Designing an antibody against a glutaredoxin family protein

The target was a glutaredoxin family protein from Gammaproteobacteria.

Target sequence: MTREREPSMTTRLIVYERLGCHLCEDMVATLAEWREELDIAIERVDVDRSKELAQRYGLRVPVLVCGDREICHFFLDLEALREVLNESESRKR

Starting antibody Fv: VH: EVQLQQSGAELVKPGASVKLSCKASGYDFDFSFMHWVKQRPGRGLEWIGRIFLFKGKVKYNEKFKSKATLTVDKPSSTAYMQLSSLTSEDSAVYYCARFYHFRKRISTYWGQGTTLTVSS VL: QAVVTQESALTTSPGETVTLTCRSSTGAVLTGHLANWVQEKPDHLFTGLIGGTSHRNPGVPARFSGSLIGNKAALTITGAQTEDEAIYFCALSKKGRTVFGGGTKLTVL

Structure prediction before any mutation:
Amino acid sequence: MTREREPSMTTRLIVYERLGCHLCEDMVATLAEWREELDIAIERVDVDRSKELAQRYGLRVPVLVCGDREICHFFLDLEALREVLNESESRKR
Amino acid sequence: EVQLQQSGAELVKPGASVKLSCKASGYDFDFSFMHWVKQRPGRGLEWIGRIFLFKGKVKYNEKFKSKATLTVDKPSSTAYMQLSSLTSEDSAVYYCARFYHFRKRISTYWGQGTTLTVSS
Amino acid sequence: QAVVTQESALTTSPGETVTLTCRSSTGAVLTGHLANWVQEKPDHLFTGLIGGTSHRNPGVPARFSGSLIGNKAALTITGAQTEDEAIYFCALSKKGRTVFGGGTKLTVL
Repeated sequence: MTREREPSMTTRLIVYERLGCHLCEDMVATLAEWREELDIAIERVDVDRSKELAQRYGLRVPVLVCGDREICHFFLDLEALREVLNESESRKR
Repeated sequence: EVQLQQSGAELVKPGASVKLSCKASGYDFDFSFMHWVKQRPGRGLEWIGRIFLFKGKVKYNEKFKSKATLTVDKPSSTAYMQLSSLTSEDSAVYYCARFYHFRKRISTYWGQGTTLTVSS
Repeated sequence: QAVVTQESALTTSPGETVTLTCRSSTGAVLTGHLANWVQEKPDHLFTGLIGGTSHRNPGVPARFSGSLIGNKAALTITGAQTEDEAIYFCALSKKGRTVFGGGTKLTVL
């Protein structure tokens, strides 16, 4: 079995969100403003598309996640994001 | 409490290169831009370029694209500007200025300046 | 990009309201130009005042405010003080590139 490395340096982030959520719009807009500079890809996931997601995240949206790690919720935490991005940078070396 | 400490005055000969430094302290270094600005008497302020301190991505004023090279050393929280092929037109005070961006808010903090004299 | 133009000099008196303007050769100054105001005092002392059009830096006195007026960026000093005598530069940015104005020498008599 041969596993090829991802050639992209892009870090994938997930924002769990809900329709009509002002905090969610703010977090996504902030991340989008920095998208090119941080080399991030932002996936938006509507928690109402499944009962499991709504139960897990619905009262805490927006929730910013990288892989299995929750970075922050409600408000963007730049220090926590920085730590996750630095860890991702180290692993890609 | 944001402080930018620039390297000391430089006296250099035409044709040489010089590397100026700007060390940041007091706050989180990464999620901001370091701008470099040239000041000559009677000519106001000229923007040289900026570097994104987290990833090292650079944007230059086209006028300075072949003159200046911006770099960053994250472990030391230090930004650098190298000026090449120096002439008397490069004699000036050079500033670093940190632009802290959060959403649409911008706070700016300036270094004390480095005087560069290019003399035969 | 653009030429950014400021008044070369203005004179005011203590307690008066004075407005400095910042104009772009390419058209109206918009919020996306992220107008920035910086104060220069003697010995090359630069202090950031206003960024993002209207956001006052921490520690900057409330008498300083930023706005957009008549297609220009504006710095207003409400109740000018003698220590406000300085040179004031504006900077406009677009697509990450910045242009400074020529600076306004404010005299407070």

All structures and outcomes described here are computed predictions, and none has been checked by experiment.

The first design was H:F52L + H:K57S (H: and L: mark the antibody's heavy and light chains, target residues have no prefix, and each chain is numbered sequentially). H:Phe52 had rested against Trp34, Glu37 and Leu38, while H:Lys57 had made a hydrogen bond to the Glu36 backbone and a salt bridge with Asp39. Predicted binding was reduced, so the starting antibody remained the reference, the best design so far. No reliable pose emerged. Losing a broad aromatic face, a positive charge beside acidic residues, or both may have been responsible.

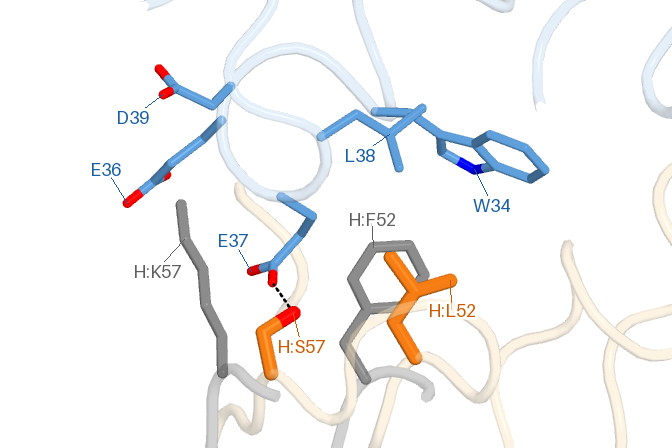
H:F52L + H:K57S near Trp34, Glu36, Glu37, Leu38 and Asp39, with old side chains gray, new ones orange and target residues blue. The close-ups each come from a single predicted structure, whose polar contacts are dashed; some don't hold up in repeat predictions, and the text doesn't count them.

H:F29S replaced a phenylalanine in CDR-H1, the first heavy-chain binding loop, that had no lasting contact with the target. This swap improved predicted binding and became part of the reference. The serine only grazed Leu78 and Arg82. Elsewhere, H:His101 traded packing on Trp34 for a hydrogen bond to Glu33, H:Arg103 met Phe75, and H:Lys57 lost its bridge to Asp39. The benefit was probably indirect, with the smaller residue letting the loops settle differently.

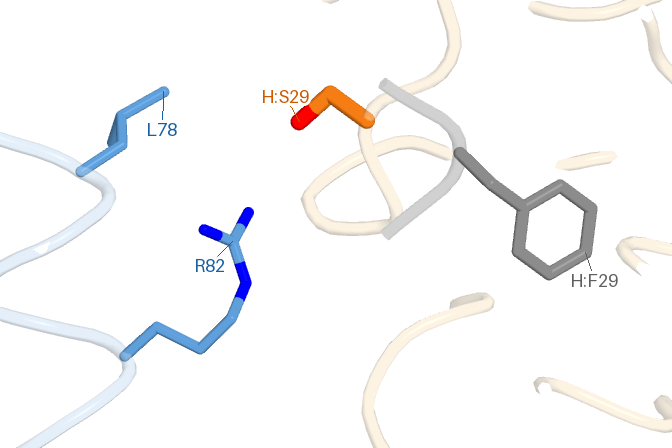
H:F29S near Leu78 and Arg82, with the old binder laid onto the new pose.

In H:D30W + H:F33R, the aspartate had been salt-bridged to Arg82 and the phenylalanine had leaned on Glu37. Predicted binding was essentially unchanged, and the reference stayed. H:Trp30 lay against Leu78 and Arg82, while H:Arg33 paired with Glu33 and Glu37 and touched Trp34. H:Lys57 regained Asp39, and H:His101 formed a backbone hydrogen bond with Trp34. These gains may have been offset as H:Phe31 lost Leu81 and Arg82 and H:Asp28 approached the similarly charged Glu79.

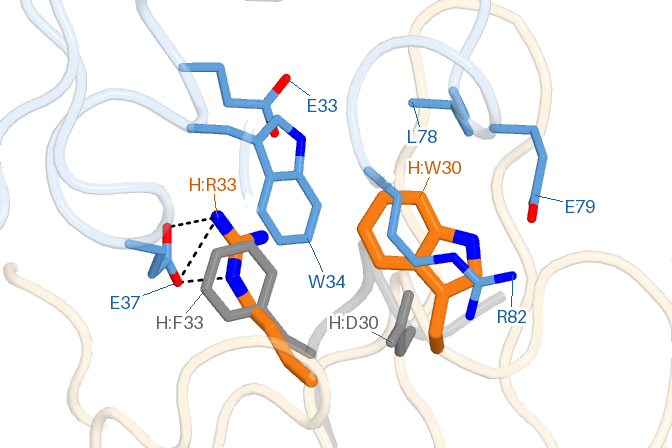
H:D30W + H:F33R with Glu33, Trp34, Glu37, Leu78, Glu79 and Arg82.

Next came H:D30N + H:R103K + L:L34A. The old residues had, respectively, paired with Arg82, lain against Phe75 and brushed Glu33. The combination reduced predicted binding and could not be placed confidently on the target. Asparagine cannot keep a salt bridge, but the previous design had given up that same bridge at no net cost, so the cause remained uncertain.

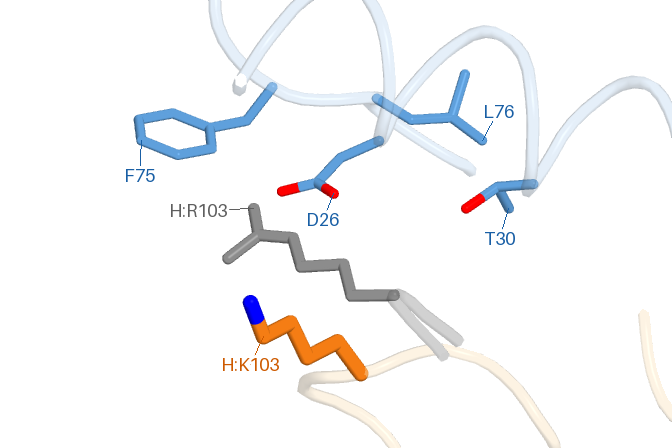
H:R103K near Asp26, Thr30, Phe75 and Leu76.

H:F33L + H:F52Y altered two rings that both touched Glu37, with H:Phe52 also covering Trp34 and Leu38. Predicted binding was greatly reduced, and there was no dependable pose to inspect. Leucine offers less flat surface than phenylalanine and lacks the charge that arginine had brought to H:33. Tyrosine adds a hydroxyl that may have been hard to bury at H:52. Either could have disturbed the fit.

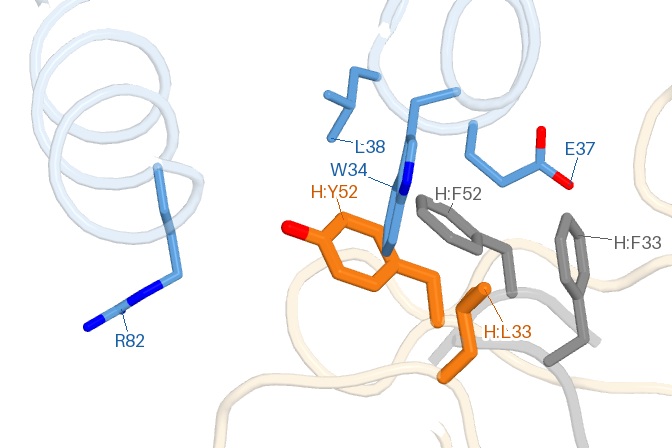
H:F33L + H:F52Y beside Trp34, Glu37, Leu38 and Arg82.

The design H:K55R + H:H101S + H:R103K changed two loops. H:Lys55 had touched Leu38, bonded to its backbone and paired with Glu89; H:His101 had hydrogen-bonded to Glu33; and H:Arg103 had rested on Phe75. Together the swaps left predicted binding about unchanged and were not kept. H:Arg55 retained the Leu38 bond and Glu89 bridge and reached the Leu85 backbone, but came near the positive Lys92. H:Ser101 still bonded to Glu33, and H:Lys103 made a backbone hydrogen bond with Thr30. It appeared to be an even trade.

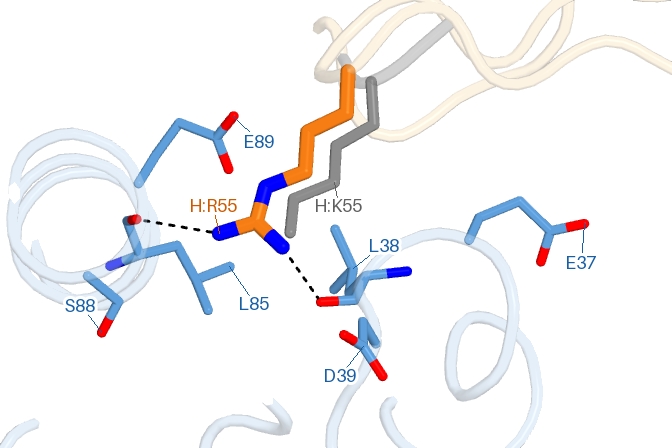
H:K55R with Leu38, Leu85, Glu89 and their neighbours.

H:F31S + H:F52Y + H:R103P included a ring, H:Phe31, that had nestled among Trp34, Leu38, Leu78, Leu81, Arg82 and Leu85. H:Phe52 had contacted Trp34, Glu37 and Leu38, and H:Arg103 had contacted Phe75. The result was a large reduction in predicted binding, with no trustworthy pose. A small polar serine would probably leave the greasy patch around H:31 unfilled, although the added hydroxyl at H:52 and proline's restricted backbone could also have contributed.

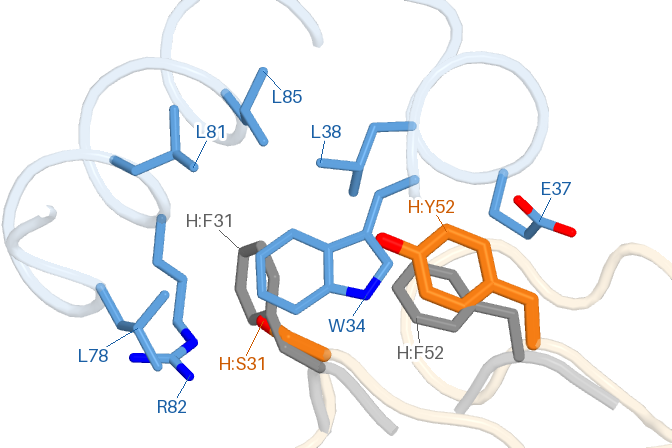
H:F31S + H:F52Y near Trp34, Glu37, Leu38, Leu78 and Leu85, with the variant laid onto the earlier design's pose.

With H:F31L + H:K57R, the same nestled ring was exchanged along with the lysine that bonded to the Glu36 backbone. Predicted binding was reduced, and the antibody's placement was uncertain. Both swaps preserved general character, one hydrophobic and one positive, which suggested that side-chain shape mattered at one or both sites.

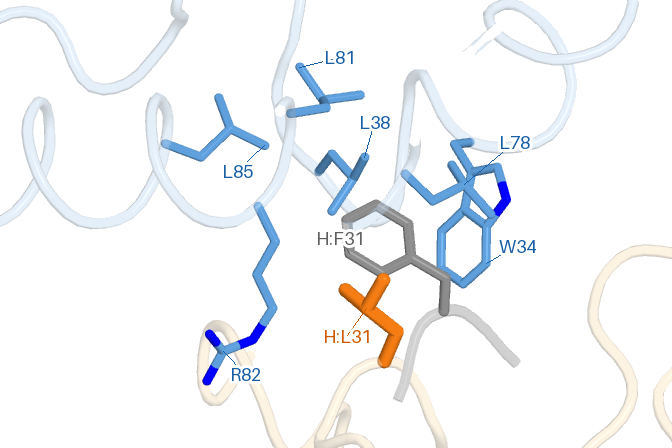
H:F31L among Trp34, Leu38, Leu78, Leu81, Arg82 and Leu85.

H:S29N + H:F31G replaced the serine that skimmed Leu78 and Arg82 and the ring seated between Trp34 and the target's leucines. This pair sharply reduced predicted binding and gave no well-defined complex. Glycine removes the side chain entirely and loosens the backbone, making it the likelier cause, though the asparagine was not tested separately.

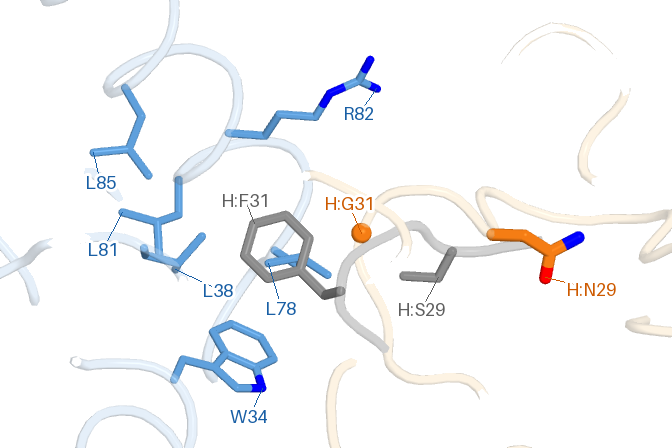
H:S29N + H:F31G with Trp34, Leu38, Leu78, Leu81, Arg82 and Leu85.

The single swap H:K57Y exchanged the lysine that donated a hydrogen bond to the Glu36 backbone. Predicted binding was reduced. No new contacts could be assigned with confidence, but a slender, flexible amine plausibly suited this acidic edge better than a rigid, neutral ring. A preference for lysine itself would also fit the earlier serine and arginine designs, though both had carried a second swap.

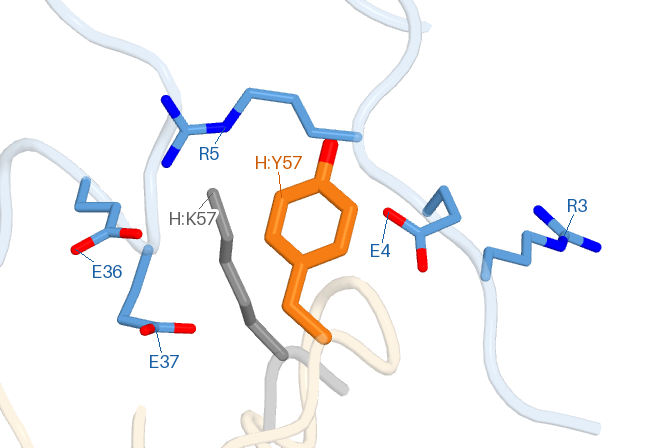
H:K57Y with Arg3, Glu4, Arg5, Glu36 and Glu37.

In H:D30R + H:F31E + H:K55R, the outgoing residues had supplied the bridge to Arg82, the ring in the hydrophobic patch, and the links to Leu38 and Glu89. Predicted binding was strongly reduced, and the pose was unresolved. Arginine at H:30 would face another positive charge, and glutamate at H:31 would have to shed water to sit among leucines. Both seemed likelier causes than H:Arg55, which had been tolerated before.

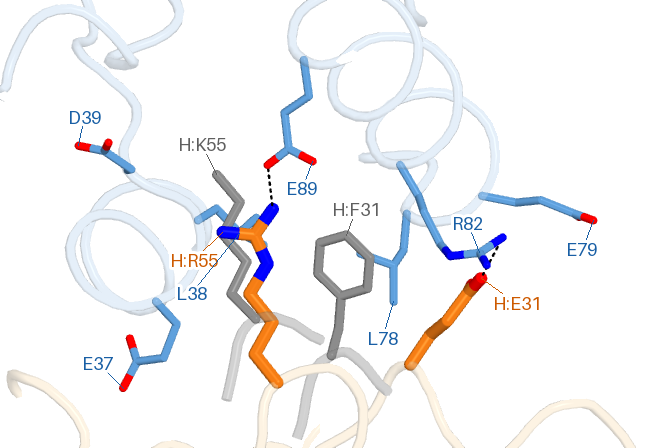
H:F31E + H:K55R near Leu38, Leu78, Glu79, Arg82 and Glu89.

H:F54V changed a CDR-H2 ring that lay across Leu38, Arg82 and Leu85. On its own, it reduced predicted binding. Valine made no persistent contact, and CDR-H3 also lost ground: H:His101 let go of Glu33, H:Phe102 of Leu78 and H:Arg103 of Phe75. Valine was probably too short to reach the surface, and the distant losses suggested that the ring had helped steady the antibody's orientation.

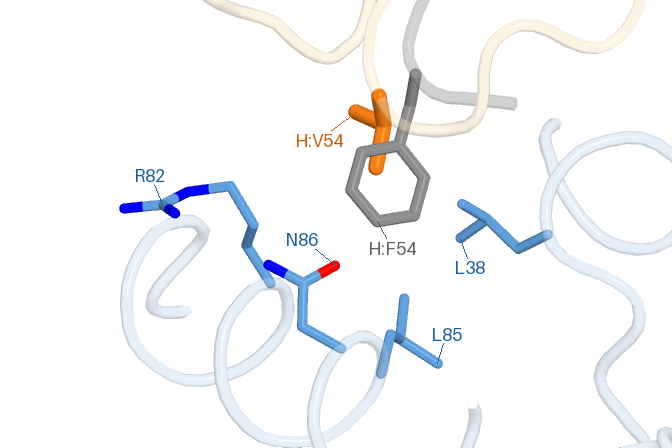
H:F54V beside Leu38, Arg82, Leu85 and Asn86.

H:R103H replaced the arginine resting on Phe75. Predicted binding came out roughly unchanged, and the reference was retained. Histidine made only glancing contact with Phe75 and Leu76, so the arginine's packing and charge had apparently contributed little overall.

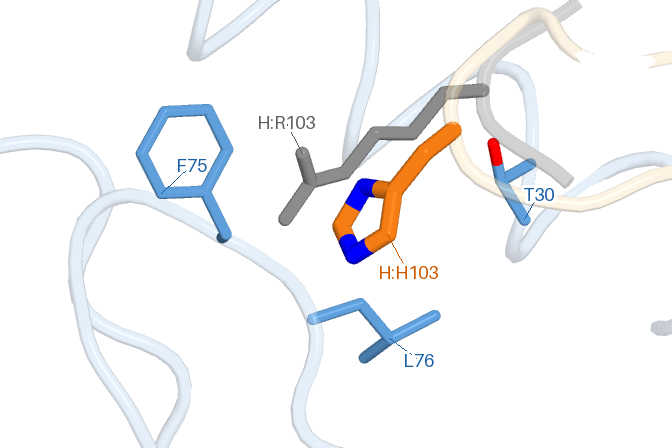
H:R103H near Thr30, Phe75 and Leu76.

H:K55R + L:L34Y involved the lysine linked to Leu38 and Glu89 and a CDR-L1 leucine that just reached Glu33. Predicted binding improved, and both swaps joined H:F29S in the reference. H:Arg55 hydrogen-bonded to the backbones of Leu38 and Leu85, and both packed against and salt-bridged Glu89. L:Tyr34 had no stable contact. Arginine's branched tip can serve several acceptors at once, which offered a plausible reason. However, it had brought no net gain with other partners, so the tyrosine may have mattered too.

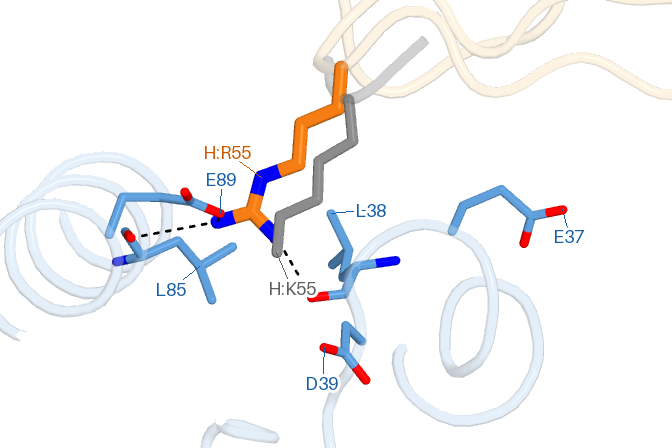
H:K55R with Glu37, Leu38, Asp39, Leu85 and Glu89.

H:F31Y added a hydroxyl to the ring that, in this reference, touched Trp34, Leu78, Leu81 and Arg82. It left predicted binding practically unchanged and was not carried forward. Tyrosine sat against Trp34, Leu38, Leu78 and Leu81 and hydrogen-bonded to the backbones of Leu78 and Arg82, while H:Phe102 gained contact with Trp34. Keeping the ring seemed to preserve the fit, and the new bonds may only have repaid the cost of taking the hydroxyl out of water.

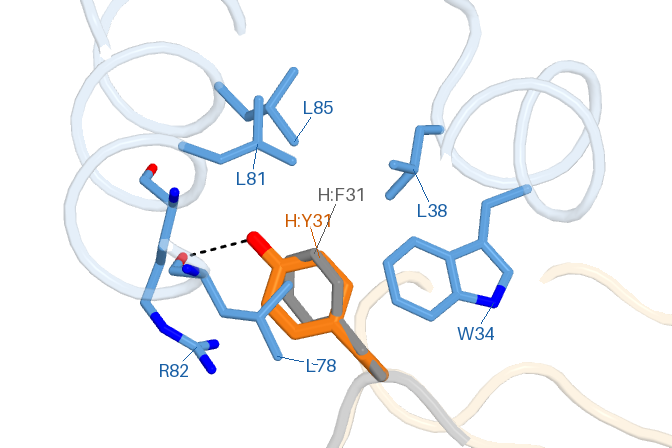
H:F31Y among Trp34, Leu38, Leu78, Leu81, Arg82 and Leu85.

H:F31L + H:R55W + H:K59T exchanged that same phenylalanine, the arginine linking Leu38, Leu85 and Glu89, and a lysine paired with Glu36. Predicted binding was much reduced, with no credible pose. The design removed the positive partners of both glutamates as well as the ring at H:31, and these losses may have compounded one another.

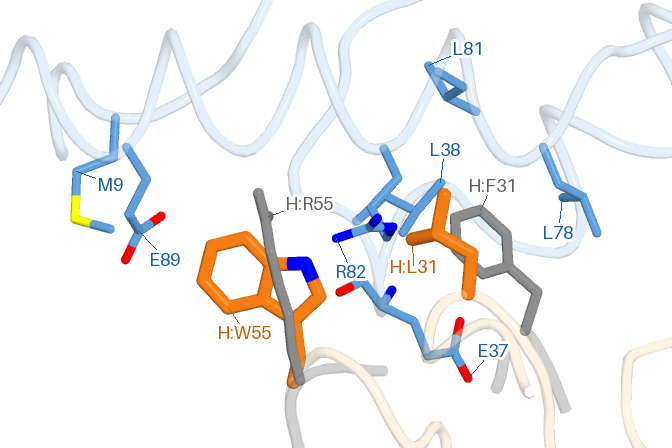
H:F31L + H:R55W near Leu38, Leu78, Leu81, Arg82 and Glu89.

In H:V58T + H:R103G + L:T31D, only the arginine had held a consistent contact, lying on Phe75 and bonding to the Leu76 backbone. Predicted binding was greatly improved, making this design the reference. H:Gly103 formed a backbone hydrogen bond with Thr30, while H:Thr58 and L:Asp31 found no regular partner. New salt bridges joined H:Arg50 to Glu33 and H:Arg105 to Asp26, and L:Tyr34 hydrogen-bonded to Glu33. In exchange, H:His101 lost its bond to Glu33, H:Phe31 left Leu81 and H:Phe102 left Leu76. Glycine may have let CDR-H3 settle against the acidic helix, but indirect effects of the other two swaps could not be excluded.

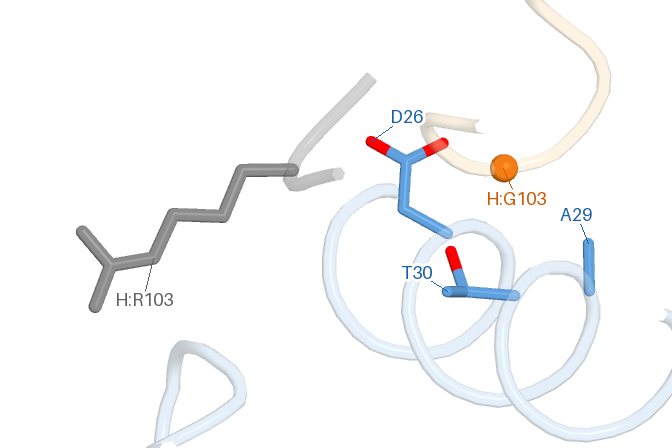
H:R103G near Asp26, Ala29 and Thr30, with the old binder laid onto the new pose.

That design was the best overall, with predicted binding greatly improved over the start and a confidently modelled interface. It carried H:F29S + H:K55R + H:V58T + H:R103G + L:T31D + L:L34Y.

Final antibody Fv: VH: EVQLQQSGAELVKPGASVKLSCKASGYDSDFSFMHWVKQRPGRGLEWIGRIFLFRGKTKYNEKFKSKATLTVDKPSSTAYMQLSSLTSEDSAVYYCARFYHFGKRISTYWGQGTTLTVSS VL: QAVVTQESALTTSPGETVTLTCRSSTGAVLDGHYANWVQEKPDHLFTGLIGGTSHRNPGVPARFSGSLIGNKAALTITGAQTEDEAIYFCALSKKGRTVFGGGTKLTVL

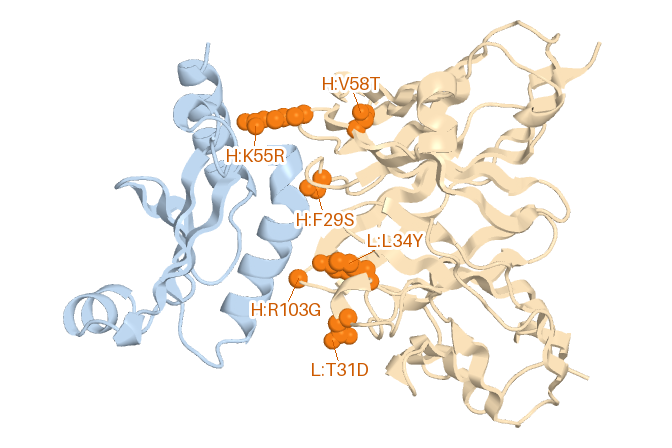
The whole final complex, with the target pale blue, the binder pale orange and side chains that differ from the start as orange spheres.

The predictions favored an aromatic core on the helical surface formed by Trp34, Leu38, Leu78, Arg82 and Leu85. H:31 accepted phenylalanine or tyrosine, whereas every design with leucine, serine, glycine or glutamate there had reduced predicted binding, always alongside other swaps. H:54 preferred phenylalanine to valine in a direct comparison. Phenylalanine was also the safest choice at H:52, and H:33 kept its phenylalanine but tolerated arginine in one combination.

Around that core, the predictions favored positive side chains facing the target's acids: H:Arg50 at Glu33 and Glu37, H:Arg55 at Glu89, H:Lys57 and H:Lys59 near Glu36 and Glu37, and H:Arg105 at Asp26. H:Asp30 complemented Arg82, and L:Tyr34 offered Glu33 a hydrogen bond, though among all these only H:Lys57 was probed alone. Small residues suited two loop positions, serine at H:29 and, as part of a combined change, glycine at H:103. The changes to avoid, as modelled, were shrinking the core rings, placing charge among the target's leucines, and stripping positive residues from beside its acidic rim.